Engineer: The target is an HPt domain-containing protein from a Chitinophagaceae bacterium, possibly just one domain of it: MSYNFNPRIDRDFIISMYEEDYPYIAEVFSTTYNQLEPELQLLKQTYFKNDLEATRRLVHKLKPAYGFVGLKEIEALCQDFENRCQTATTTSDLSASFHALMPALEEGCDIIKQEIEKLTAYKP

The starting nanobody, numbered sequentially along its chain: QVQLQESGGGLVQAGGSLRLSCAASGRTLDTYDMGWFRQAPGKEREFVAAISRSGNRTKYVDSVKGRFTISRDNSKNTVYLEMNSLKPEDTAVYYCGASWLHVLFAGKAEYYTYWGQGTQVTVSS

Modelled complex:
């Protein structure tokens, strides 16, 4: 029986990075989730305080964390948001982009959390 | 905000041994993957070894497998590189690095956020 990742997760990347070491993959997902959760709350606060540069820096930090758990679509949304920060003068210039990004980041955390449960239950 | 300090380098004859230490201050290392890199004059910084934050996974560049051992003691906030059967080609400045990302298999310096100043290892023939 093979393990089935959530279809949003790039299985080929996960296997290329971590092989089939499912206990380690579970550790990666668990520690990533615990690190991401407070950062998302800080990102909301920072954006709504109109701090454009701090908002950009937080998204830059979050980007590779999503990539290393195989959530490449979300990593790409982070990159797109960062690119838009370069031409913005205030956070209001980013309103549509941020309101698309934030639910995706939160959904990504939910996906990671559910995957931890599946990985913990997996018996090869 | 993590400050890393390497020690234990020096001059040693080929076939000899050295033990490098990397002590951290500012924050505990228990949430960081750790790595050792080395840089010979005129060369890029080269991956040597990495250890996962729990200490239960390690990775080595092929040229040092069986000769070098990476370990960590999170209670002392320190990472070690035990180097045995040293060769002249091991001569370099050795750097320890820390990353909050899971970089164990990535082997790339760009994923490490914090670095020490380095310690010189010189292996004479």
């Amino acid at each position: 029986m093979s393990y089935n990742f959530n279809p949003r997760i790039d299985r080929d990347f996960i296997i290329s990075m971590y092989e089939e070491d499912y206990p380690y993959i579970a550790e990666v997902f668990s520690t990533t989730y615990n690190q991401l959760e407070p950062e998302l709350q800080l990102l909301k606060q920072t954006y709504f305080k109109n701090d454009l540069e701090a908002t950009r820096r937080l998204v830059h930090k979050l980007k590779p964390a999503y990539g290393f758990v195989g959530l490449k679509e979300i990593e790409a949304l982070c990159q797109d948001f960062e690119n838009r920060c370069q031409t913005a003068t205030t956070t209001s210039d980013l309103s549509a982009s941020f309101h698309a990004l934030m639910p995706a980041l939160e959904e990504g955390c939910d996906i990671i959390k559910q995957e931890i449960e599946k990985l913990t239950a997996y018996k090869p | 905000q993590v400050q890393l300090q390497e020690s234990g380098g020096g001059l040693v004859q080929a076939g000899g041994s050295l033990r490098l230490s990397c002590a951290a201050s500012g924050r505990t290392l228990d949430t960081y993957d750790m790595g050792w890199f080395r840089q010979a004059p005129g060369k890029e910084r080269e991956f040597v070894a990495a250890i996962s934050r729990s200490g239960n996974r390690t990775k080595y560049v092929d040229s040092v497998k069986g000769r070098f051992t990476i370990s960590r003691d999170n209670s002392k906030n320190t990472v070690y590189l035990e180097m045995n059967s040293l060769k002249p080609e091991d001569t370099a400045v050795y750097y320890c690095g820390a990353s909050w990302l899971h970089v164990l298999f990535a082997g790339k310096a760009e994923y490490y956020t914090y670095w020490g100043q380095g310690t010189q290892v010189t292996v004479s023939s």

Analyst: Nothing here is measured; all structures and effects on binding are computed predictions.

Engineer: What would you expect S54->A + W100->Y to do to the nanobody's binding?

Analyst: Probably weaken it, so the starting design remains the template. In the binder's CDR2, S54 only grazes target E27, while W100 in CDR3 rests against target Q35 and K61. The smaller tyrosine may cover that patch less well, but there is no reliable pose for the variant, and either swap could be responsible.

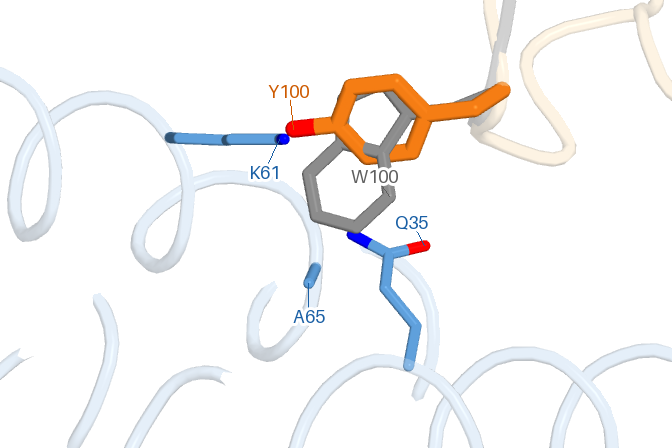
W100->Y beside target Q35, K61 and A65, with the old side chain gray, the new one orange and target residues blue. In every panel, a dashed line is a polar contact in that particular model; the description keeps to bonds found in a majority of the models.

Engineer: Is R53->Q + R57->V + Y111->F an upgrade over the template?

Analyst: No, it's a large predicted downgrade. In CDR2, R53 just brushes target E27 and Q35, while R57 forms a salt bridge with target D21 and lies against Y24. Y111 in CDR3 contacts target F68. Valine cannot keep the salt bridge, which makes it a suspect, but the three swaps come together and leave no dependable pose.

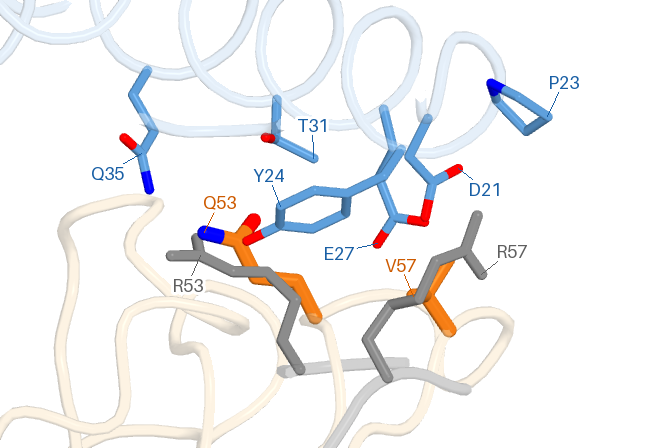
R57->V and R53->Q near target D21, Y24, E27 and Q35.

Engineer: What verdict would you give F105->N?

Analyst: Favourable; predicted binding goes up, and this becomes the template. F105 in CDR3 sits against target M17, Y18 and Y24. Asparagine gives up both tyrosines but stays against M17 and hydrogen bonds to its backbone. I infer that a well-placed polar bond is worth more here than the ring's broader contact.

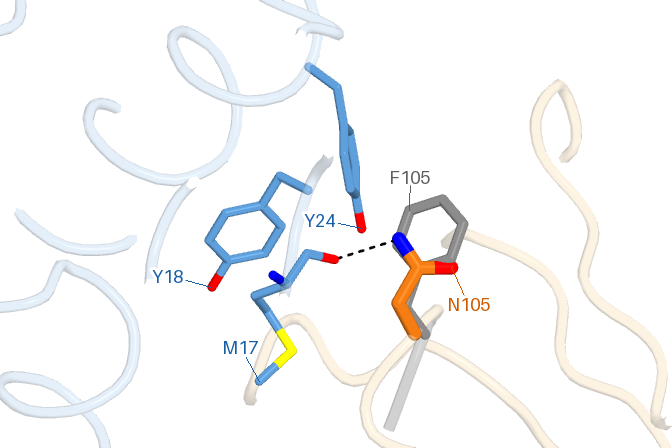
F105->N with target M17, Y18 and Y24.

Engineer: So if I introduce L101->F, does binding go down?

Analyst: Yes, it is predicted to drop sharply. L101 in CDR3 nestles against target P64 and A65, both in a helix. Phenylalanine is also hydrophobic, but its larger, rigid ring may not fit there. The model cannot place this variant with confidence, so crowding is only an inference.

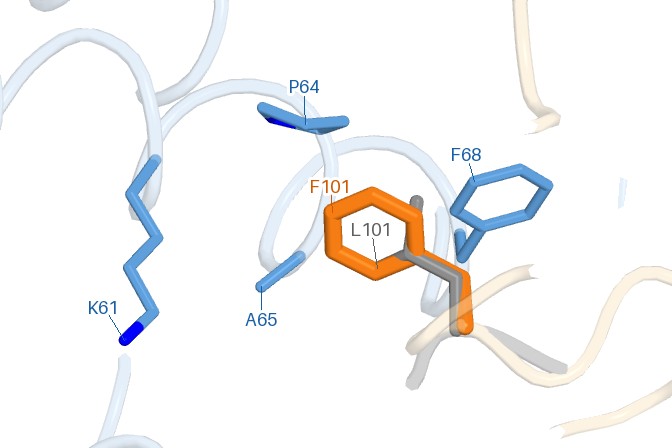
L101->F with target K61, P64, A65 and F68.

Engineer: How is the thermodynamic favourability of binding affected by L104->E + Y111->K?

Analyst: It goes down a long way in the prediction. These CDR3 residues each meet a target ring: L104 lies on Y24 and Y111 on F68. Charging both could make them costlier to shield from water, though no trustworthy pose emerges to show whether one or both cause the loss.

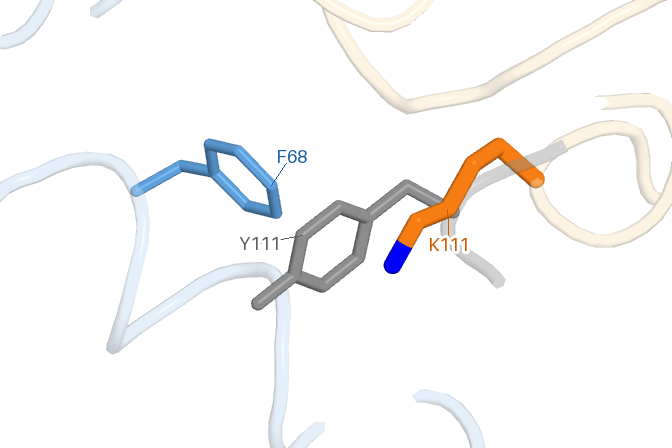
Y111->K next to target F68.

Engineer: Weaker or stronger: the binder with S54->R + R57->K + H102->F?

Analyst: Stronger, as modelled, and all three swaps join the template. S54 has no steady contact, whereas R54 forms a salt bridge with target E27. In the outgoing template R57 pairs with both D21 and E27; K57 keeps D21 and the contact with Y24. Each acid now has its own positive partner.

In CDR3, H102 touches target V28 and hydrogen bonds to T31. F102 loses that bond but spreads across Y24, E27, V28 and T31, while binder L104 eases away from Y24. The charge pairing and the wider packing could both help, and I can't separate them.

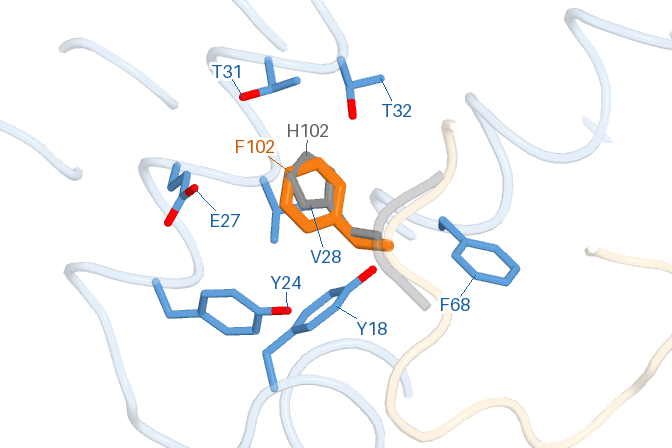
H102->F among target residues including Y24, E27, V28 and T31.

Engineer: What would you expect from A106->S + Y111->D?

Analyst: Probably stronger binding, and the template takes both swaps. In the outgoing template, CDR3's A106 touches target F68, and Y111 touches P64 and F68. S106 now only skims M17, and D111 keeps F68 alone. Those reduced contacts don't explain the gain, but position 111 evidently need not be aromatic.

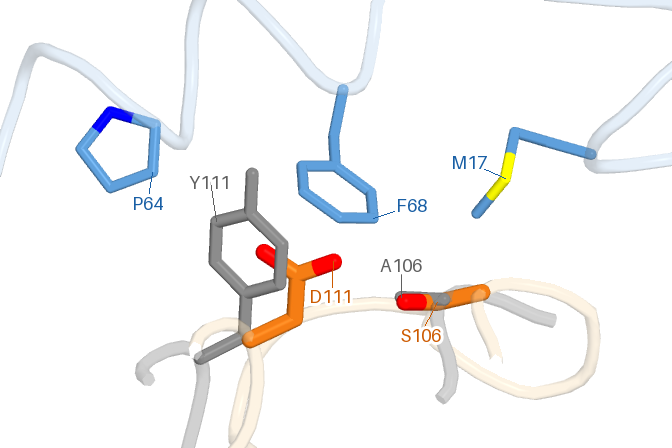
Y111->D and A106->S near target M17, P64 and F68.

Engineer: Is K57->N + F102->Y an upgrade?

Analyst: No, the model makes it a severe downgrade, with no settled pose. Asparagine is shorter than lysine and neutral, so it cannot form the salt bridge to target D21. Tyrosine adds a hydroxyl to the ring lying on target Y24, E27, V28 and T31, where it may lack room or a partner. Either could account for the result.

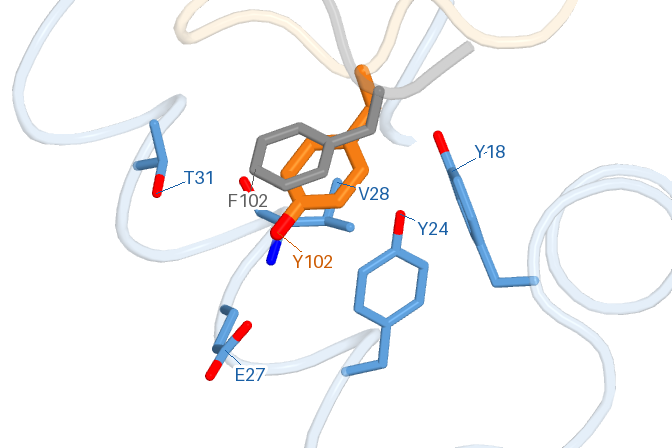
F102->Y with target Y18, Y24, E27, V28 and T31.

Engineer: What's your verdict on L101->S?

Analyst: Strongly unfavourable; predicted binding falls and the pose becomes uncertain. In the current template, L101 touches target F68 as well as P64 and A65. A small polar serine probably leaves that nonpolar patch unfilled. Since phenylalanine also fares badly, the site seems to need the right shape as well as hydrophobicity.

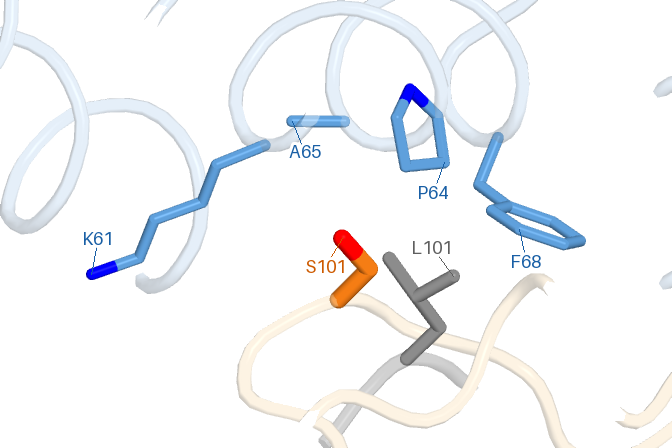
L101->S with target K61, P64, A65 and F68.

Engineer: If I introduce F102->M + V103->L + S106->M, does binding go down?

Analyst: Yes, steeply, according to the model. Position 102 trades its flat ring on the target helix for a flexible chain. Meanwhile V103, against target F68, and S106, at the edge of M17, both grow. Lost packing and crowding are both plausible, but I have no firm pose to decide between them.

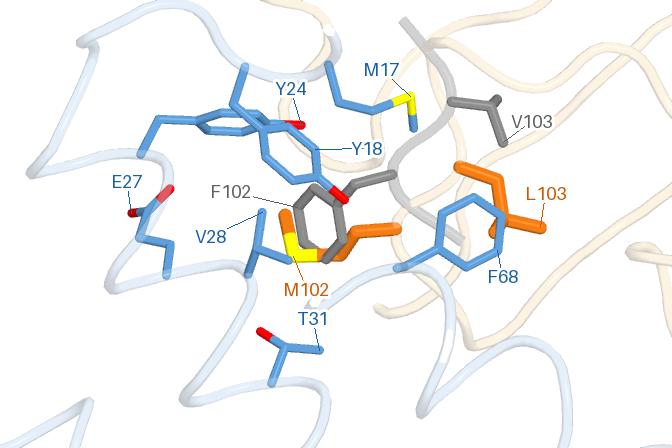
F102->M and V103->L near target M17, Y24, V28, T31 and F68.

Engineer: How does F102->V affect the favourability of binding?

Analyst: Computed favourability falls greatly, and the binder has no convincing placement. Valine is hydrophobic but probably too short to span target Y24, E27, V28 and T31 as the ring does. This swap stands alone, so the loss can be assigned to position 102.

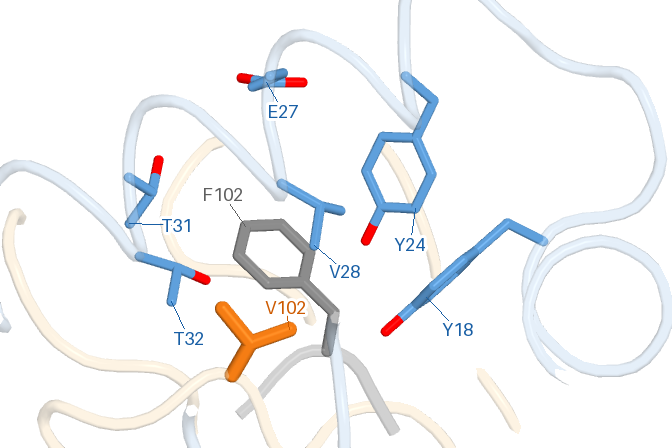
F102->V among target residues including Y24, E27, V28 and T31.

Engineer: Weaker or stronger with F102->L + L104->M + N105->L?

Analyst: Much weaker, by prediction. Leucine at 102 lacks the ring's broad face, and at 105 its side chain cannot hydrogen bond to the backbone of target M17. L104 has only a glancing contact with Y24 to lose. I suspect 102 and 105, though no clear pose supports that.

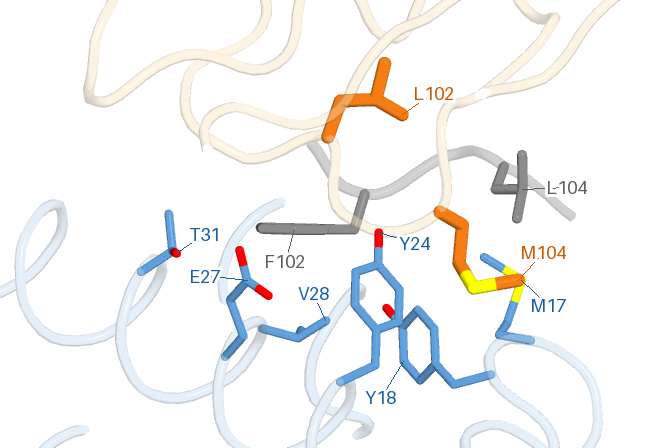
F102->L and L104->M near target M17, Y24, E27, V28 and T31.

Engineer: What would you expect L101->M + N105->A to do?

Analyst: Probably weaken binding a great deal. Methionine is close to leucine in size but unbranched, so it may sit differently on target P64, A65 and F68. Alanine removes the amide that bonds to target M17. The pose is unresolved, and neither swap can take the blame alone.

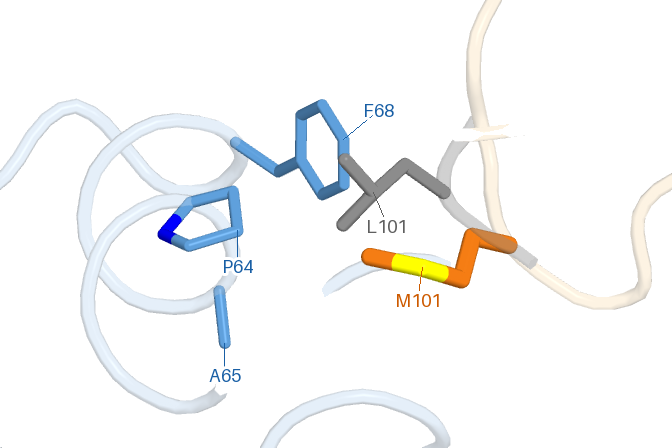
L101->M with target P64, A65 and F68.

Engineer: Is K57->L an upgrade over the template?

Analyst: No, it's a major downgrade in predicted binding, without a credible pose. Leucine might still lean on target Y24, but it cannot pair with D21. This single swap suggests that the charge matters, which fits the poor results for the designs carrying valine or asparagine here.

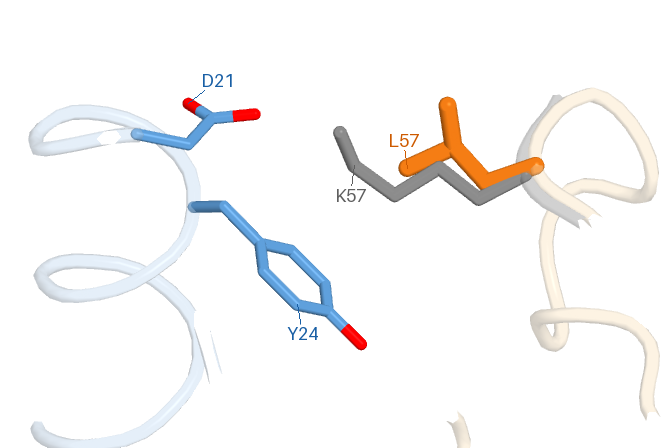
K57->L laid onto the earlier design's pose, with target D21 and Y24.

Engineer: What verdict would you give F102->L + D111->N?

Analyst: Very unfavourable; modelled binding drops and the placement is unreliable. Leucine again removes the ring from the target helix, while asparagine keeps roughly the shape of D111, beside target F68, but loses its charge. The valine result points toward 102, although a contribution from 111 remains possible.

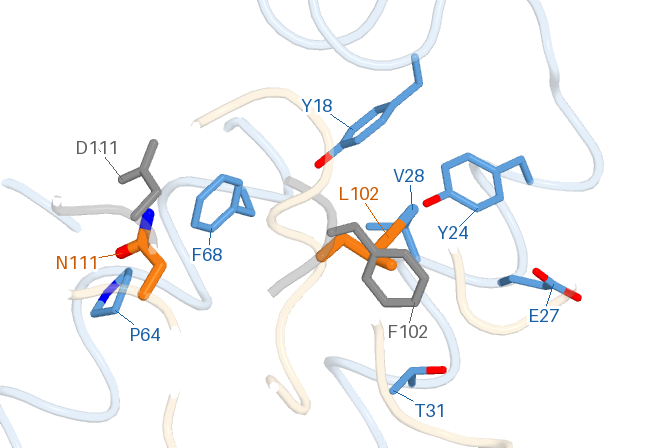
F102->L and D111->N near target Y24, E27, V28, T31, P64 and F68.

Engineer: Which design comes out best, and what does this target want?

Analyst: The template carrying S54->R + R57->K + H102->F + F105->N + A106->S + Y111->D has a confident modelled interface and far better predicted binding than the start: QVQLQESGGGLVQAGGSLRLSCAASGRTLDTYDMGWFRQAPGKEREFVAAISRRGNKTKYVDSVKGRFTISRDNSKNTVYLEMNSLKPEDTAVYYCGASWLFVLNSGKAEDYTYWGQGTQVTVSS

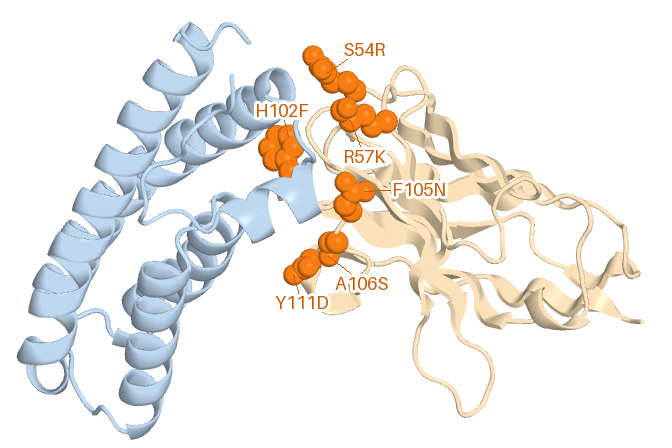
The whole final complex, with the target pale blue, the binder pale orange and side chains that differ from the start as orange spheres.

Analyst: The predictions favour a CDR3 with closely fitted side chains: leucine at 101 on target P64, A65 and F68, phenylalanine at 102 across Y24, E27, V28 and T31, and asparagine at 105 bonded to the M17 backbone. Binder W100, on target Q35, K61 and A65, and V103 and D111, on F68, complete that surface, though none is varied alone. In CDR2, they favour positive side chains, at 57 for target D21 and, less certainly, at 54 for E27.

The changes to avoid are a neutral residue at 57, a bulky ring or small polar group at 101, and an aliphatic replacement for the ring at 102. Extra hydrophobic contact is not automatically a gain, since at 105 the predictions prefer a small amide to phenylalanine.